A nanobody against a helical face of an Inhella DUF86 protein

A helical surface that mixes hydrocarbon with charged and amide side chains poses a double problem. A binder must shield the nonpolar parts from water while leaving each polar group either solvated or paired. A DUF86 domain-containing protein from Inhella presented such a surface to a nanobody of 113 residues. All structures and outcomes described here were computed, not measured.

Target sequence: MKGTPHSVDEVLRHMLEAADEIIAFVQGMDAKAFEADRKTRNAAVRSLEVIGEAARNLQRHHPEFVELHPNLPLRAAAGMRNALIHGYFEVDWPQVWTTVVRDIPALRRQVQALLVSRA

Starting nanobody, numbered sequentially rather than by an antibody scheme: DVQLVESGGGLVQPGGSLRLSCAASESISSFFLMAWYRQGPGEQRELVAVIIDSGSTDYADSVKGRFTISRDNAKNMVYLLMSNLRPEDTAVYYCNRGLFGPWGQGTQVTVSS

Predicted structure:
């Protein structure tokens, strides 16, 4: 028996999975390797979009959760996804690399901690 | 470890305009995402605008059509052009890079007649 579709925990797990995918995709790479690997960079961008969509879902369906966790960058992640959809073909891949190696591991850590604390 | 310093705030009448500036200690051309946030009296900090490296943007519904975020990589600056200001826009405004980062002092915008 399942609860409602898209529970907070379900959405957080989707976000965690997307973050884990990005980390795995780029493991062992540097910025130049990432920039040259069209399949990997496209996969990373798609996973960034999944993270942003999960963040938008939390804002729409779980506003009380969002209000309780202002340090989780949900609004920025959703804004990033919206901007990515519009500007994908003009993306500077070295700059995406910075988000992938700095921000995504930090986000993953916060989401994992929330899932553990809620279990 | 980037430092961001906001400036350009001040007192302005309703309907007025103001341009906020965000100076970075490192080249912003290495930052995929830049954003402006604001925090009004007794309120939580809210996202105002986002710009990614391609120049594509997104805005909070409350400011769409009135605010414009932009970036000038040559000057190492991010801007928020605010037009048709309302008393509800009164807040401390902060810029930030990426999804995370420490918050600076911000710059105060007060819309009052």
């Amino acid at each position: 028996m399942k609860g409602t579709p898209h529970s907070v925990d379900e959405v957080l797990r989707h976000m965690l999975e997307a973050a884990d995918e990005i980390i795995a995709f780029v493991q062992g790479m540097d910025a130049k390797a990432f920039e040259a690997d069209r399949k990997t960079r496209n996969a990373a961008v798609r996973s960034l979009e999944v993270i942003g969509e999960a963040a938008r879902n939390l804002q729409r369906h779980h506003p009380e959760f969002v209000e309780l966790h202002p340090n989780l960058p949900l609004r920025a992640a959703a804004g990033m996804r919206n901007a990515l959809i519009h500007g994908y073909f003009e993306v500077d891949w070295p700059q995406v690399w910075t988000t992938v190696v700095r921000d995504i591991p930090a986000l993953r850590r916060q989401v994992q901690a929330l899932l553990v604390s809620r279990a | 470890d980037v430092q961001l310093v906001e400036s350009g705030g001040g007192l302005v009448q309703p309907g007025g305009s103001l341009r906020l500036s965000c100076a970075a200690s490192e080249s912003i051309s290495s930052f995929f995402l830049m954003a402006w946030y604001r925090q009004g009296p007794g309120e939580q900090r809210e996202l105002v605008a986002v710009i990614i490296d391609s120049g594509s943007t997104d805005y909070a519904d409350s400011v769409k059509g009135r605010f414009t975020i932009s970036r000038d990589n040559a000057k190492n600056m991010v801007y928020l052009l605010m037009s048709n200001l309302r008393p509800e826009d009164t807040a401390v405004y902060y810029c930030n890079r990426g999804l995370f980062g420490p918050w600076g002092q911000g710059t105060q915008v007060t819309v009052s007649s």

At the start, binder F32 in CDR1 lay against target M80, L84, Q95 and V96, and I52 in CDR2 met target A83 and L84. In CDR3, L99 and F100 covered the region around target P73 and D103. Each trial applied swaps to the baseline, the best design up to that point.

Trial 1 made I52Y, S54F and G98K, and was flagged for a large predicted loss of affinity. I52 had rested on target A83 and L84, S54 on target E90, and G98 had grazed target D103. The variant could not be placed reliably. All three residues grew, so crowding was plausible, but no single swap could be blamed.

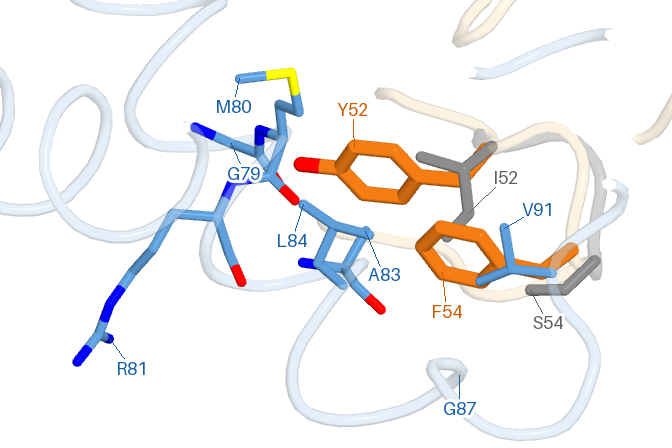
I52Y and S54F overlaid on the earlier pose near target A83, L84 and G87, with old side chains gray, new ones orange and target residues blue. Each close-up shows one of several predicted models, with close polar atoms joined by dashes; only those that persist from model to model count as bonds in the text.

Trial 2 introduced F32T, and predicted binding deteriorated sharply relative to the baseline. The ring had covered target M80, L84, Q95 and V96, whereas the threonine variant found no convincing fit. A small side chain bearing a hydroxyl may have been a poor match for this largely nonpolar patch.

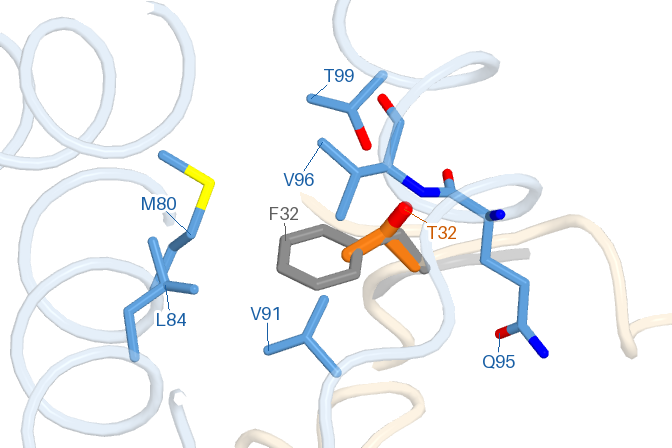
F32T overlaid on the earlier pose beside target M80, L84, Q95 and V96.

Trial 3 changed the binder by S30G, M34T and D53N, with essentially no net effect on modelled binding. The pose shifted, and residue 53 left the like-charged target D92, moving its hydrogen bond from that residue's backbone to the backbone of target E90. Residue 30 stayed marginal and residue 34 made no lasting contact. Binder S56 lost target A83 and G87, perhaps offsetting any relief from repulsion. The swaps were not kept.

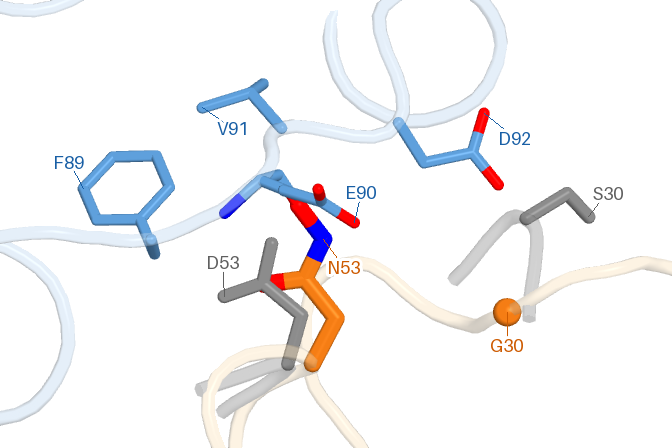
D53N and S30G near target E90 and D92, with the old binder superposed on the new pose.

Once S29T, R97K and G98A were made in trial 4, the binder was expected to grip far more loosely. S29 had bonded through its backbone to target Q95, while R97 and G98 had lain near target R102 and D103. No dependable pose remained to explain the loss. Even conservative swaps can disturb a loop, particularly at glycine, which allows backbone angles that other residues resist.

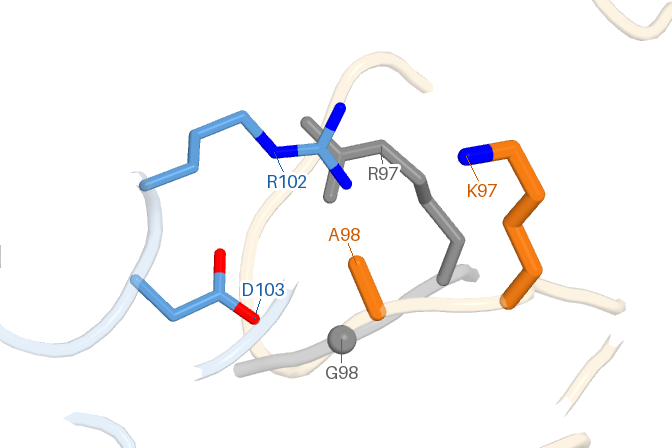
R97K and G98A beside target R102 and D103.

The computed verdict on L33I and S54W, in trial 5, was much worse binding. L33 had touched target M80 and S54 target E90, but the new contacts could not be determined. Either branching next to the backbone at 33 or the bulky indole at 54 might have been responsible.

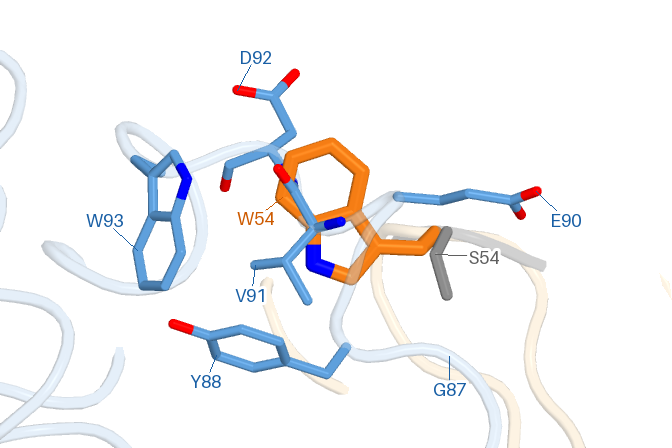
S54W overlaid on the earlier pose near target G87, Y88, E90 and W93.

Trial 6 combined S30R, I52F and D53S, and was flagged for a predicted gain in affinity. In a shifted pose, F52 lay over target G79 and A83, where isoleucine had met A83 and L84. R30 reached target D92, while residue 53 gave up its contacts with that aspartate. Glycine and alanine leave a low stretch on a helix that can suit a flat ring, and a more positive binder may have suited the acidic neighborhood. The contributions were not separated, and all three swaps entered the baseline.

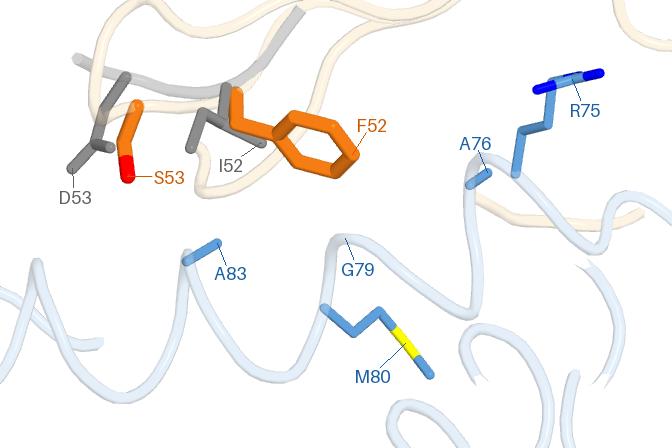
I52F and D53S near target G79, M80 and A83, with the old binder superposed on the new pose.

With L99W in trial 7, predicted binding deteriorated against this new baseline. Leucine had fitted against target P73, A76, A77 and D103, with a backbone hydrogen bond to D103. Tryptophan reached target M80 and T99 but lost A76 and that bond, and the backbones of binder F32 and L33 let go of target Q95. The larger ring seemed to gain reach at the expense of fit.

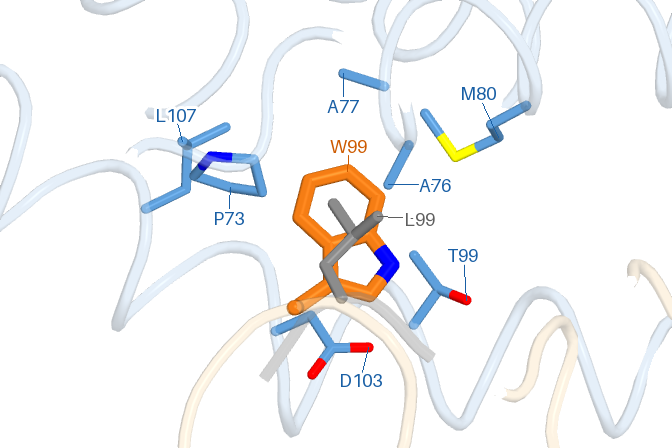
L99W among target P73, A77, M80, T99 and D103.

Trial 8 changed the binder by D58S, G98M and F100I, and severe impairment of modelled binding followed. D58 had formed a salt bridge with target R75, G98 had skirted target D103, and F100 had spread across target P73, D103, A106, L107 and Q110. The variant had no trustworthy placement. The lost charge, the lost ring and added bulk at the glycine were all candidate causes.

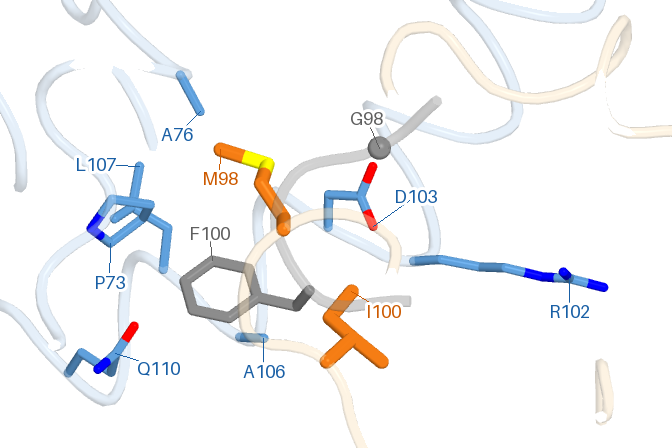
F100I and G98M near target P73, D103, A106 and L107.

Once F32V was made in trial 9, the binder was expected to grip more tightly, and the swap was kept. Valine preserved the contact and backbone hydrogen bond with target Q95 but gave up the ring's contacts with target M80, A83 and L84, so the contacts alone did not explain the gain. A ring was evidently dispensable here. Valine resembles threonine in shape but has a methyl in place of the hydroxyl, suggesting that polarity mattered more than size, although the two were tried on different baselines.

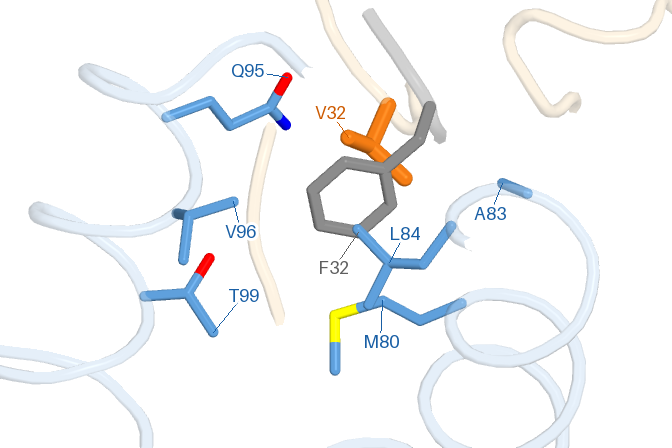
F32V beside target M80, A83, L84 and Q95.

The computed verdict on L33V, in trial 10, was greatly worsened binding. Leucine had only brushed target A76, yet the valine variant had no reliable pose. So slight a contact could hardly account for the loss. Leucine may instead have supported the shape of the binder's own loops.

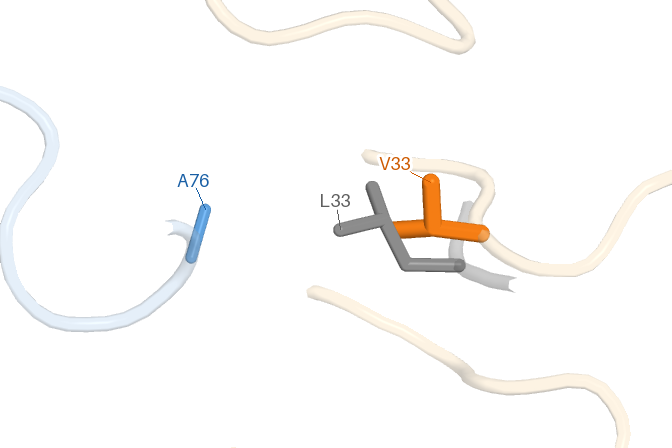
L33V beside target A76.

Trial 11 brought together L33P, V50L and D58L, and was flagged for a steep predicted fall in affinity. L33 and V50 had both grazed target A76, and D58 had paired with target R75. No credible complex emerged. Leucine could not replace that salt bridge and proline restricts the backbone, but their effects could not be disentangled from that of V50L.

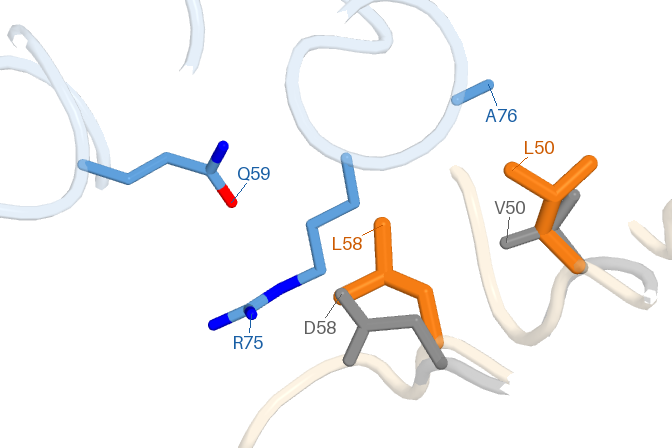
D58L and V50L overlaid on the earlier pose near target Q59, R75 and A76.

For V32P, L33K and F100W in trial 12, predicted binding deteriorated heavily. V32 had bonded through its backbone to target Q95, L33 had lain near target A76, and F100 had covered target P73, A106, L107 and Q110. The new arrangement was too uncertain to read. Proline's lack of an amide hydrogen, a charge at 33 or an oversized ring at 100 could each have contributed.

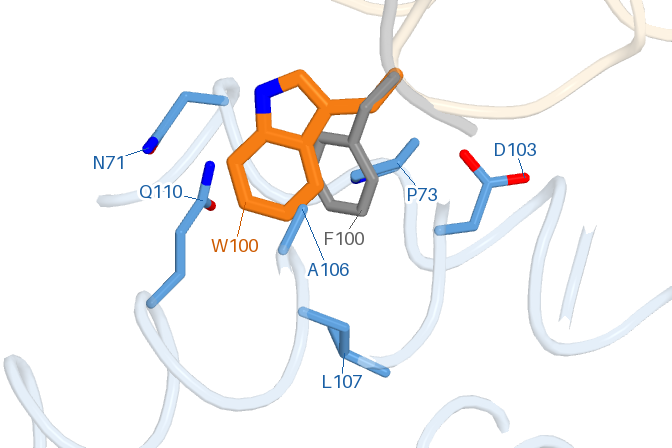
F100W overlaid on the earlier pose near target P73, A106, L107 and Q110.

Trial 13 altered the binder by R30T, V50W and L99W, and modelled binding was strongly impaired. Residues 30 and 50 had been peripheral, but T30 now bonded to target T98 and W50 leaned on target R75. W99 added target T99 and L107 to leucine's contacts. Meanwhile binder Q44 and L47 lost target N71 and A76, respectively. The large rings may have displaced the framework, a reminder that extra local contact need not improve a whole interface.

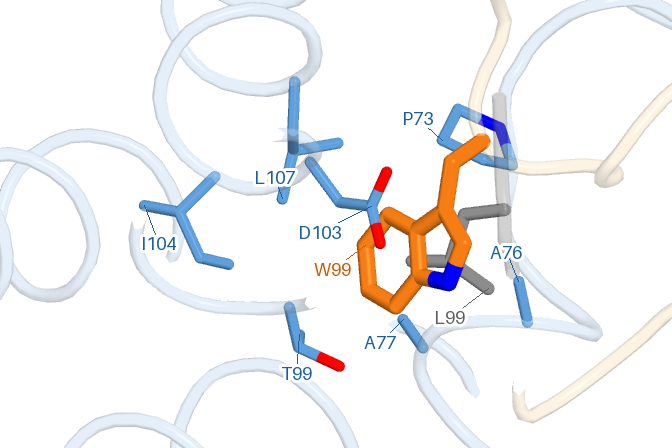
L99W among target P73, A76, T99, D103 and L107.

With S54T and R97S made in trial 14, the binder was expected to hold more tightly than the baseline. T54 settled against target A83, where serine had lacked a regular partner. R97 had only skimmed target Q95 and R102, whereas S97 formed a hydrogen bond to R102. Binder F31 also gained target T98, although binder D1 lost its salt bridge to R102. Removing a positive charge near an arginine and adding a methyl near an alanine were both plausible benefits, and the pair was carried forward.

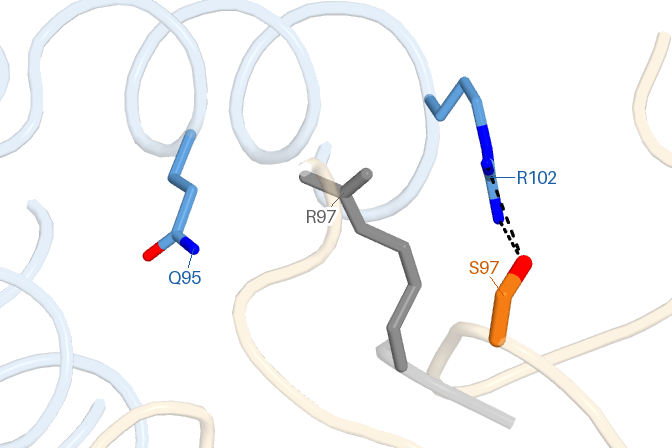
R97S beside target Q95 and R102.

The computed verdict on F31H and S97T, in trial 15, was worse binding. F31 had lain against target T98 and R102 with its backbone bonded to target Q95, but histidine made only glancing contacts. T97 exchanged the bond to R102 for a backbone bond to Q95, while binder S29 and S53 lost theirs to that glutamine. Either swap might have unsettled this network.

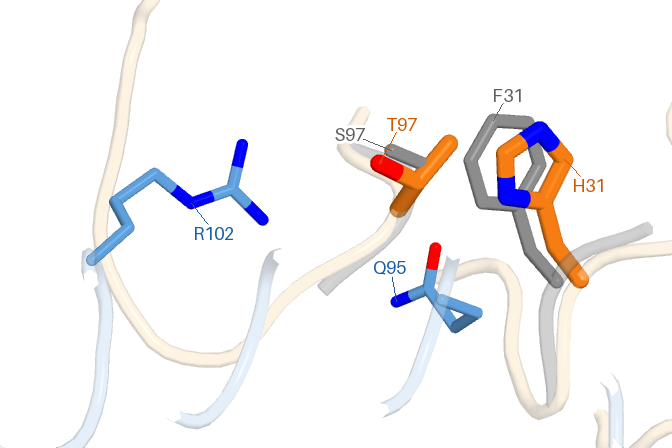
F31H and S97T near target Q95 and R102, with the old binder superposed on the new pose.

Trial 16 made L33R and was flagged for a large predicted loss of affinity. Leucine had lightly touched target A76 and M80, and the arginine variant could not be positioned with confidence. Since both a smaller nonpolar residue and a longer charged one had fared badly alone, the position appeared to need leucine's particular shape.

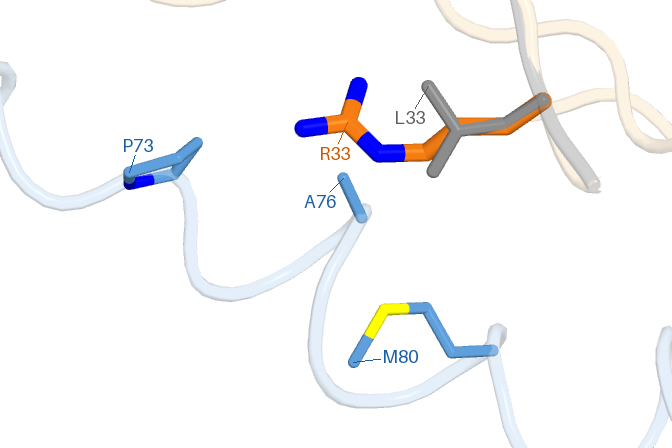
L33R overlaid on the earlier pose near target P73, A76 and M80.

With L99R in trial 17, predicted binding deteriorated drastically. Leucine had nestled among target P73, A76, A77, M80 and D103, and no convincing pose survived its replacement. Although D103 offered an opposite charge, burying a long, charged side chain in this mostly nonpolar hollow probably cost more than pairing could repay.

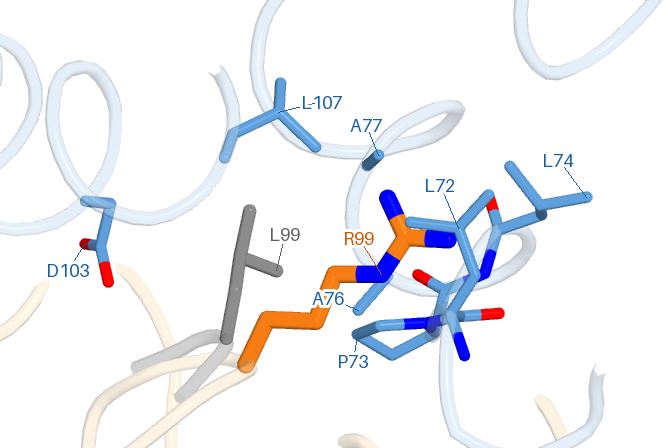
L99R overlaid on the earlier pose among target P73, A76, A77 and D103.

The best design overall came from trial 14. It carried S30R, F32V, I52F, D53S, S54T and R97S, had a confidently modelled interface, and was predicted to bind far better than the start.

Final sequence: DVQLVESGGGLVQPGGSLRLSCAASESISRFVLMAWYRQGPGEQRELVAVIFSTGSTDYADSVKGRFTISRDNAKNMVYLLMSNLRPEDTAVYYCNSGLFGPWGQGTQVTVSS

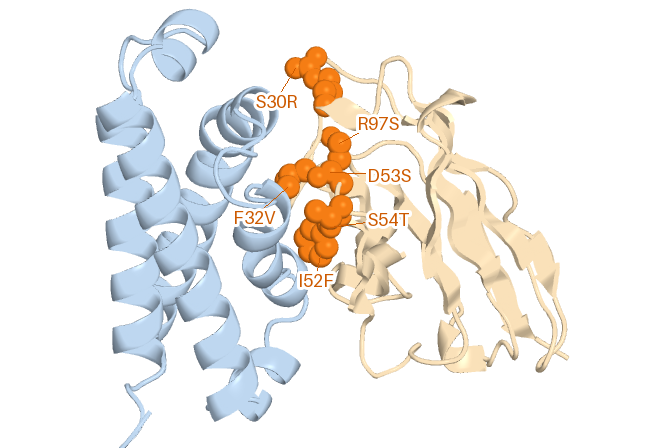
The final complex, with the target pale blue, the binder pale orange and side chains that differ from the start as orange spheres.

Taken together, the predictions favored a nonpolar center of well-matched size. Binder L99 suited the hollow around target P73, A76, A77 and M80, with F100 alongside on target A106 and L107. Position 32 did best with a compact nonpolar valine, which in the final model met target M80, A83 and L84. A flat ring at 52 over target G79 also fitted, though the evidence for 52 and 100 came only from combined swaps.

Around that center, the favored design placed small, neutral hydroxyl residues at 53, 54 and 97, facing target Q95, A83 and R102, respectively. It retained the F31 ring against target T98, backbone bonds from CDR1 to target Q95, and the acidic D58 opposite target R75. The predictions argued most directly against tryptophan or arginine at 99, threonine at 32, and replacing L33 despite its scant contact. They also gave reason for caution over large rings at 54 and any side chain at G98, which appeared only in combinations predicted to bind far worse.